# Minibinder substitutions against a Moorena phage protein

The starting design is a 94-residue helical minibinder that rests its third and fourth helices on a phage protein from unclassified Moorena.

Target sequence: MDKITQEYIDKILDDSDVEYFEAFGKTVVAVYRLRKNGHVLVGVGACVSPANFDLEIGKKVAREDVSNQLWAREGYLLQEKLKGE

Starting binder sequence: MSREILERYKELIESYAKGEAAEVIREVFDKNYDKLLDILGEEVSENELFGDLGEIQVVVIKDLVERGEEEPFLKFKEVADKASLEVFEEYASR

Modelled complex:
Amino acid sequence: MDKITQEYIDKILDDSDVEYFEAFGKTVVAVYRLRKNGHVLVGVGACVSPANFDLEIGKKVAREDVSNQLWAREGYLLQEKLKGE
Amino acid sequence: MSREILERYKELIESYAKGEAAEVIREVFDKNYDKLLDILGEEVSENELFGDLGEIQVVVIKDLVERGEEEPFLKFKEVADKASLEVFEEYASR
């Protein structure tokens, strides 16, 4: 692999085990355990207003948070691999 | 090695969080210290370290939520992944 793509990241996340819980009446916490390597990543999706709290939006934002974290980790690992080659 | 890594992770988070949030986060680390140390285990593995740090984050976050500490929770979430990457980079450079 010479480049990380969102499709690659999405595949990893889609294959993951995910647990959700709510916090503070307005926040979704998502715990992703990647089947690829057993790593655990925590995403947070906070609603601007508790009155407008939407669980599915919270899950989506939390997944985006995890996706960004995974991009950073996979990017670091890919760059280290390419430097070693 | 596990205690050294946990202390370093705790130190980085406290340096990034600062203020009262850092104090609350420190209390949560101290309360759960043996549990966090058990997550890392006796021998730290490069292949498991990110996973272990992620599990540590889960323990800390759940305790902060149970305490009702929203500001420390937000601050911890803001800084924890960067601290995890730095701990991993320091470990891998050995």

Helix 3 lies along the target's strands, while helix 4 runs from target Phe24 to the helix bearing target Asp65 and Tyr76. All structures and outcomes here are computed predictions, untested by experiment. Substitutions are always in the binder, and each trial is compared with the current lead, initially the starting design.

## Trial 1: Gly51Thr/Glu55Trp/Asp81Leu

Gly51Thr/Glu55Trp/Asp81Leu is predicted to leave the complex about as stable as before. Thr51 settles against target Gly38. Trp55 and Leu81 give up salt bridges to target Arg33 and Arg73, respectively, but keep nonpolar contact with the target. Gains and losses may cancel.

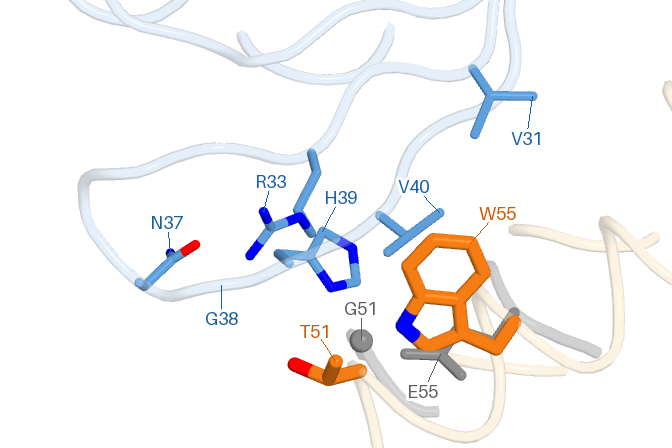
Gly51Thr and Glu55Trp near target Arg33, Gly38 and Val40, with old side chains gray, new ones orange and target residues blue. Each close-up shows one of several predicted models, with close polar atoms joined by dashes; a bond that most other predictions lack is treated as absent in the text.

## Trial 2: Tyr33Phe/Phe50Leu/Gln57Glu

Predicted binding of Tyr33Phe/Phe50Leu/Gln57Glu is essentially unchanged. The smaller Leu50 only grazes target His39 and Arg73, where phenylalanine packed, while Glu57 makes fuller contact with target Val42. Binder position 33 has no lasting target contact either way.

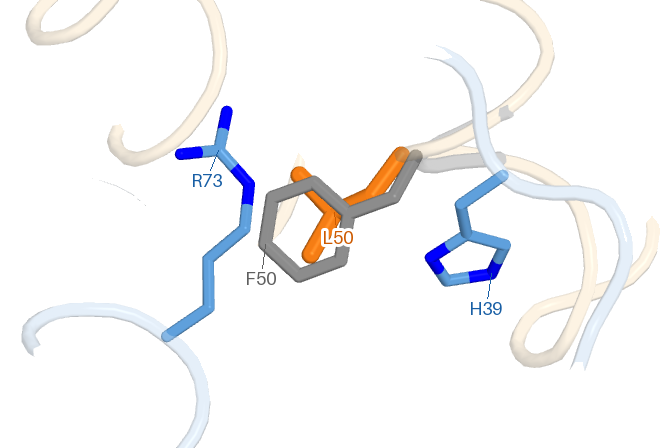
Phe50Leu beside target His39 and Arg73.

## Trial 3: Asn47Thr/Phe73Tyr/Phe88His

Asn47Thr/Phe73Tyr/Phe88His is expected to bind far more weakly than the current lead. No reliable pose emerges, so its contacts are unknown. In the lead, binder Phe73 sits among target Phe24, Thr27, Val29 and Val44, and binder Phe88 meets target Tyr76. Added polarity may suit these sites poorly, but no single substitution can be blamed.

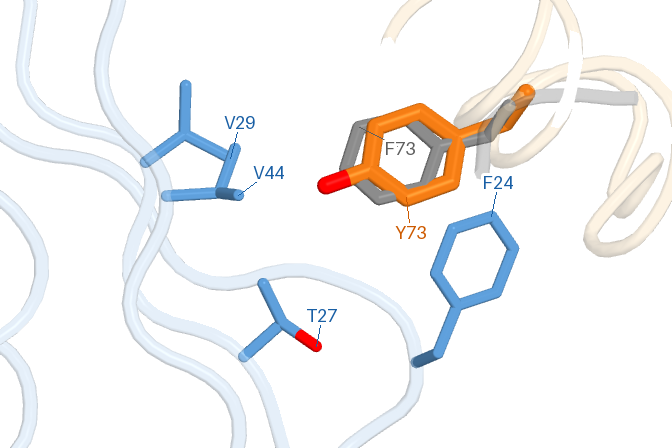
Phe73Tyr with target Phe24, Thr27, Val29 and Val44.

## Trial 4: Gln57Gly/Phe73Ala/Glu89Gln

Gln57Gly/Phe73Ala/Glu89Gln destabilizes the modelled complex. Ala73 reaches only target Phe24, leaving the rest of that largely hydrophobic pocket unfilled. Gly57 loses a faint contact with target Val42, and Gln89 stays against target Tyr76. The emptied pocket is a plausible cause, though glycine could also weaken helix 3.

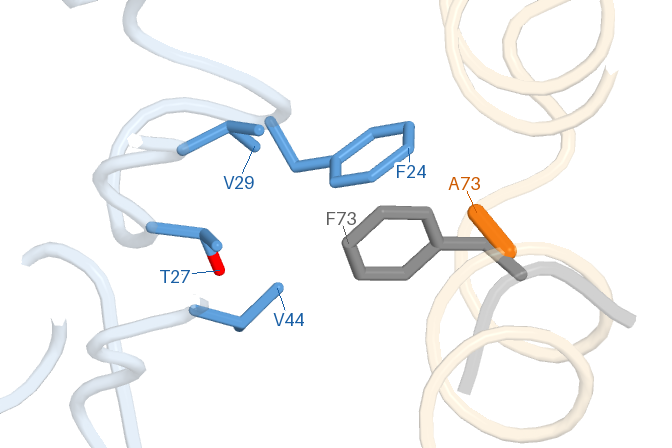
Phe73Ala with target Phe24, Thr27, Val29 and Val44.

## Trial 5: Asn47Asp

Predicted binding improves with Asn47Asp, which becomes the current lead. Aspartate keeps the backbone hydrogen bond to target His39. Elsewhere, binder Phe50 trades packing on His39 for a backbone hydrogen bond to target Arg73, and binder Asp81 swaps its Arg73 salt bridge for a hydrogen bond to target Gln69. These mixed shifts do not clearly explain the gain.

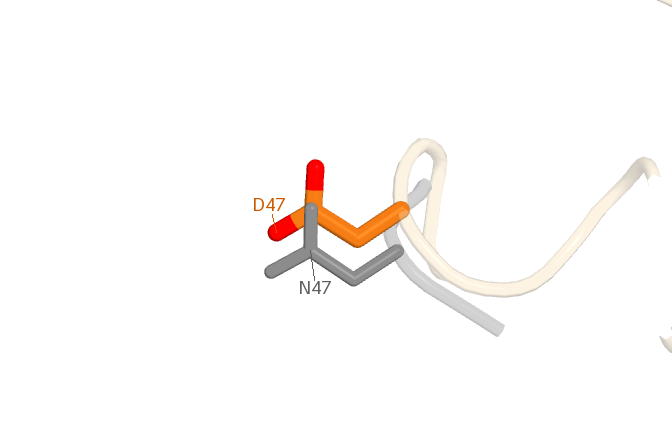
Asn47Asp, with no target residue near enough to be drawn.

## Trial 6: Lys77Ser

Against the current lead, Lys77Ser is predicted to bind more weakly. Lysine lays its long chain over target Gly43 and Val44 and pairs its charge with target Asp65. Serine, short and neutral, merely brushes Val44, so the site probably rewards reach, positive charge or both.

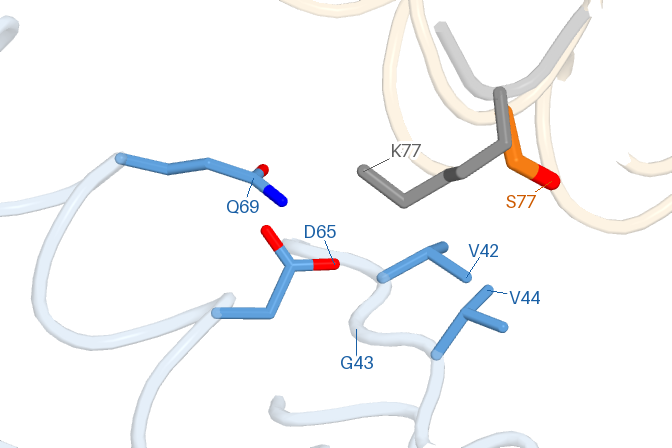
Lys77Ser near target Gly43, Val44 and Asp65.

## Trial 7: Asp81Arg

Asp81Arg is computed to destabilize the complex. Arginine replaces an unfavorable approach to target Asp65 with a salt bridge, but loses the hydrogen bond to target Gln69. Binder Lys77 also comes off target Gly43. The arginine may crowd this lysine, which already pairs with Asp65.

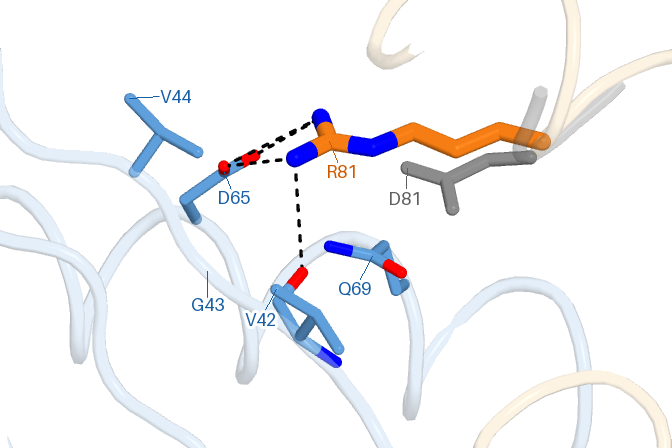
Asp81Arg near target Asp65 and Gln69.

## Trial 8: Ile39Glu/Phe50Trp/Glu89Arg

Predicted binding is greatly improved for Ile39Glu/Phe50Trp/Glu89Arg, making it the current lead. Trp50 packs against target His39, whereas phenylalanine engaged target Arg73. Arg89 keeps the packing on target Tyr76 and adds a backbone hydrogen bond to it, while Glu39 makes no persistent target contact.

Along helix 3, binder Ile61 shifts from target Val42 to Phe21, binder Gln57 takes up Val42, and binder Lys62 forms a salt bridge with target Glu19. The credit belongs to the three substitutions as a set.

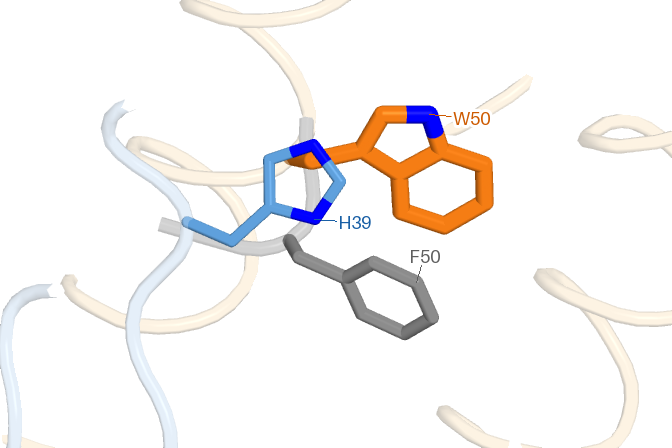
Phe50Trp beside target His39, with the old binder overlaid on the new pose.

## Trial 9: Glu70Lys

Glu70Lys is expected to bind far less tightly than the current lead. Both side chains rest on target Phe24, but only glutamate forms a salt bridge with target Lys26. Reversing the charge likely turns attraction into repulsion, and more distant helix 4 contacts with target Ala72 and Arg73 also disappear.

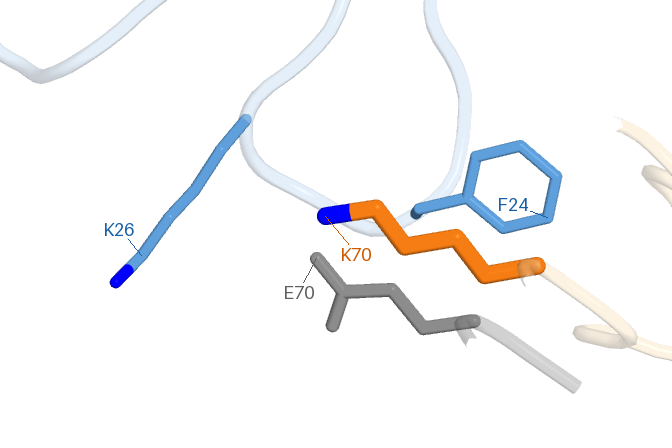
Glu70Lys beside target Phe24 and Lys26.

## Trial 10: Ser93Ala

Ser93Ala leaves the predicted stability about the same. Serine, in the binder's tail, has no regular partner on the target, while alanine touches target Glu80. This small peripheral contact appears to add little.

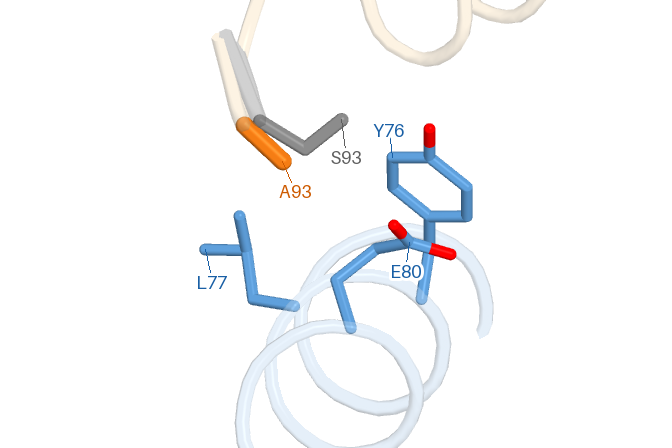
Ser93Ala near target Tyr76, Leu77 and Glu80.

## Trial 11: Ile61Met

Modelled binding is about unchanged with Ile61Met. Isoleucine contacts target Phe21 and Val29, whereas methionine contacts Val29 and Val42, and binder Phe73 loses touch with target Val44. A flexible hydrophobic chain of similar size seems to serve equally well.

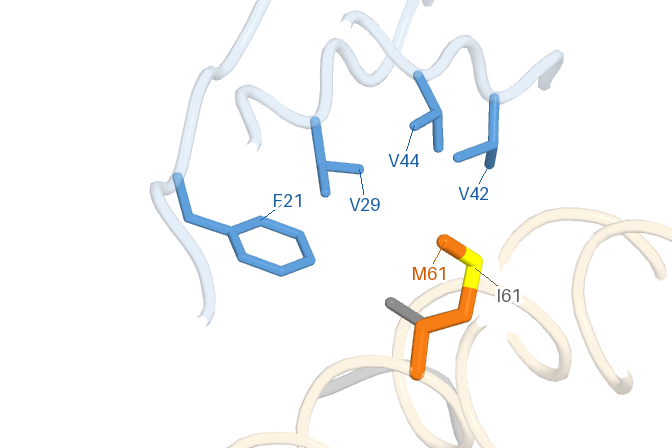
Ile61Met among target Phe21, Val29, Val42 and Val44.

## Trial 12: Glu69Met/Phe73Ser/Phe88Val

Compared with the current lead, Glu69Met/Phe73Ser/Phe88Val is predicted to bind much more weakly. Ser73 retains only target Phe24, and Val88 loses the packing that phenylalanine made on target Arg73, Tyr76 and Leu77. Met69, like glutamate, hardly reaches Phe24. Removing both aromatic rings probably matters most, although their effects cannot be separated.

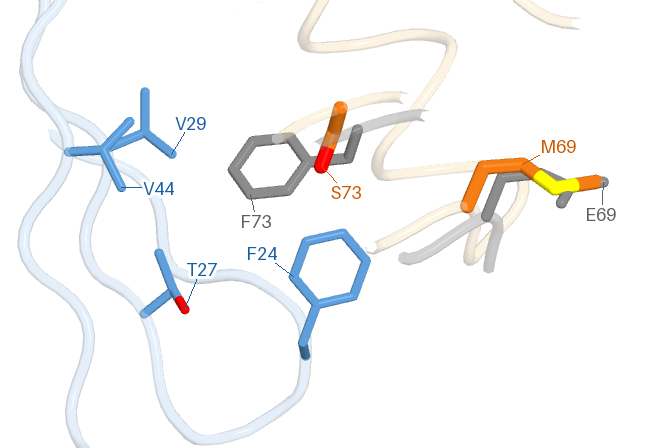
Phe73Ser and Glu69Met near target Phe24, Thr27, Val29 and Val44.

## Trial 13: Arg89Ile

Arg89Ile has no clear effect on the computed stability of the complex. Isoleucine preserves both the packing and the backbone hydrogen bond with target Tyr76, suggesting that positive charge is dispensable here.

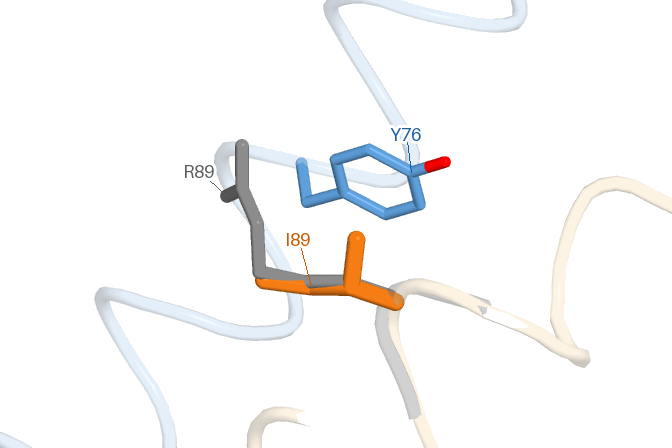
Arg89Ile beside target Tyr76.

## Trial 14: Glu55Met

Predicted binding stays level with Glu55Met. Methionine still lies against target Val40 but cannot form the salt bridge with target Arg33. Either that ion pair contributes little, or hydrophobic contact makes up for it.

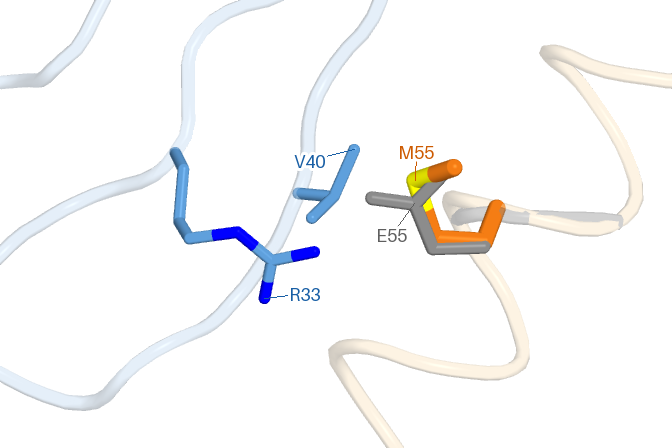
Glu55Met beside target Arg33 and Val40.

## Trial 15: Asp47Thr

Asp47Thr and the current lead are expected to bind about equally. Threonine gives up the hydrogen bond and packing with target His39 and only skims target Asn37, while binder Phe88 picks up contact with His39. Despite its earlier benefit, aspartate appears replaceable in this lead.

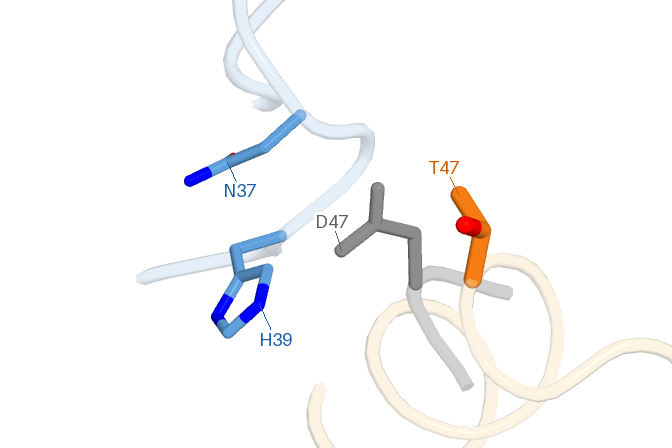
Asp47Thr near target Asn37 and His39.

## Trial 16: Ile61Trp

Ile61Trp strongly destabilizes the predicted complex. Tryptophan leaves target Phe21 and spreads over Val29, Val42 and Val44. Binder Gln57, Phe73 and Lys77 lose contact with target Val42, Thr27 and Gly43, respectively. Since methionine is tolerated, the likely problem is a large, rigid ring displacing its neighbors.

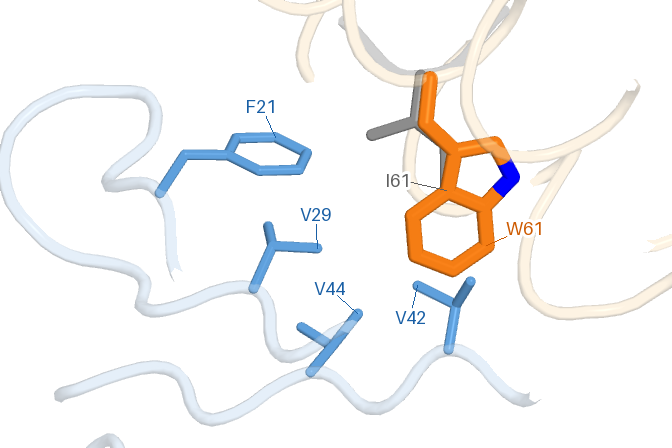
Ile61Trp among target Phe21, Val29, Val42 and Val44.

## Trial 17: Arg89Ala

Predicted binding is severely impaired by Arg89Ala. Alanine still touches target Tyr76, but the backbone hydrogen bond is gone, and binder Ser84 and Leu85 lose their contacts with target Arg73 and Ala72, respectively. Given that isoleucine matches arginine, side-chain bulk probably helps seat this end of helix 4.

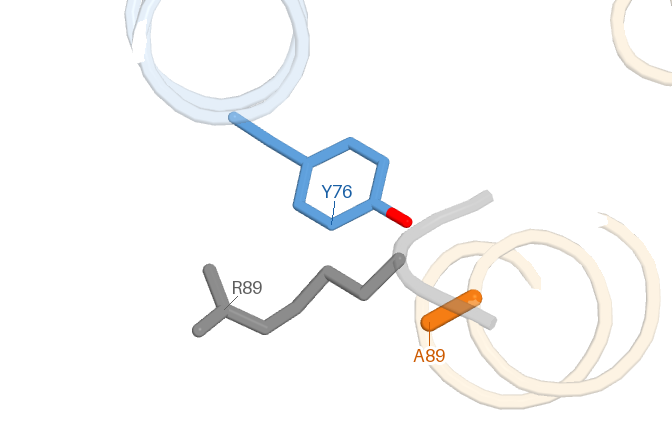
Arg89Ala beside target Tyr76.

## The best design

The best design is the lead from trial 8, carrying Ile39Glu/Asn47Asp/Phe50Trp/Glu89Arg. It has a confidently modelled interface and is predicted to bind far better than the starting design.

Final binder sequence: MSREILERYKELIESYAKGEAAEVIREVFDKNYDKLLDELGEEVSEDELWGDLGEIQVVVIKDLVERGEEEPFLKFKEVADKASLEVFREYASR

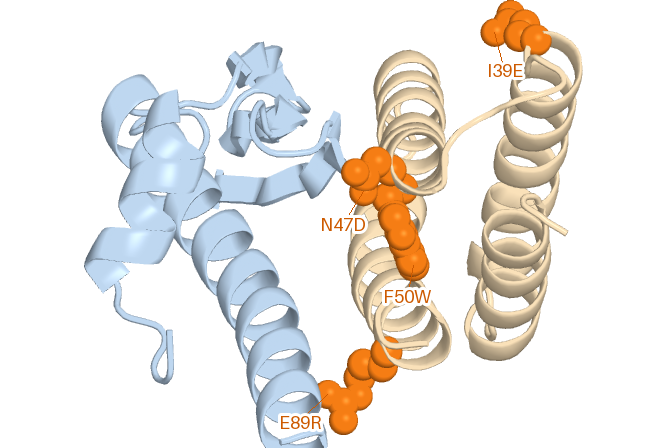
The final complex, with the target pale blue, the binder pale orange and side chains that differ from the start as orange spheres.

## What this target wants from a binder

The predictions favor close hydrophobic packing on the target's strands. Binder position 61 suits a medium-sized chain such as isoleucine or methionine. Binder Phe73 fills the pocket beside target Phe24, and binder Phe88 covers target Tyr76 and Leu77. Every variant replacing either phenylalanine fares worse, though always with other substitutions present.

Around this core, the models favor glutamate at binder position 70 facing target Lys26, lysine at 77 facing target Asp65, and a substantial side chain at 89, arginine or isoleucine, against target Tyr76. Binder Trp50 and Glu39 belong to the most successful combination but are not tested alone. Binder positions 47, 55 and 93 tolerate the single substitutions tried in the final lead.

The substitutions to avoid, as predicted, are tryptophan at binder position 61, lysine at 70, serine at 77, arginine at 81 and alanine at 89.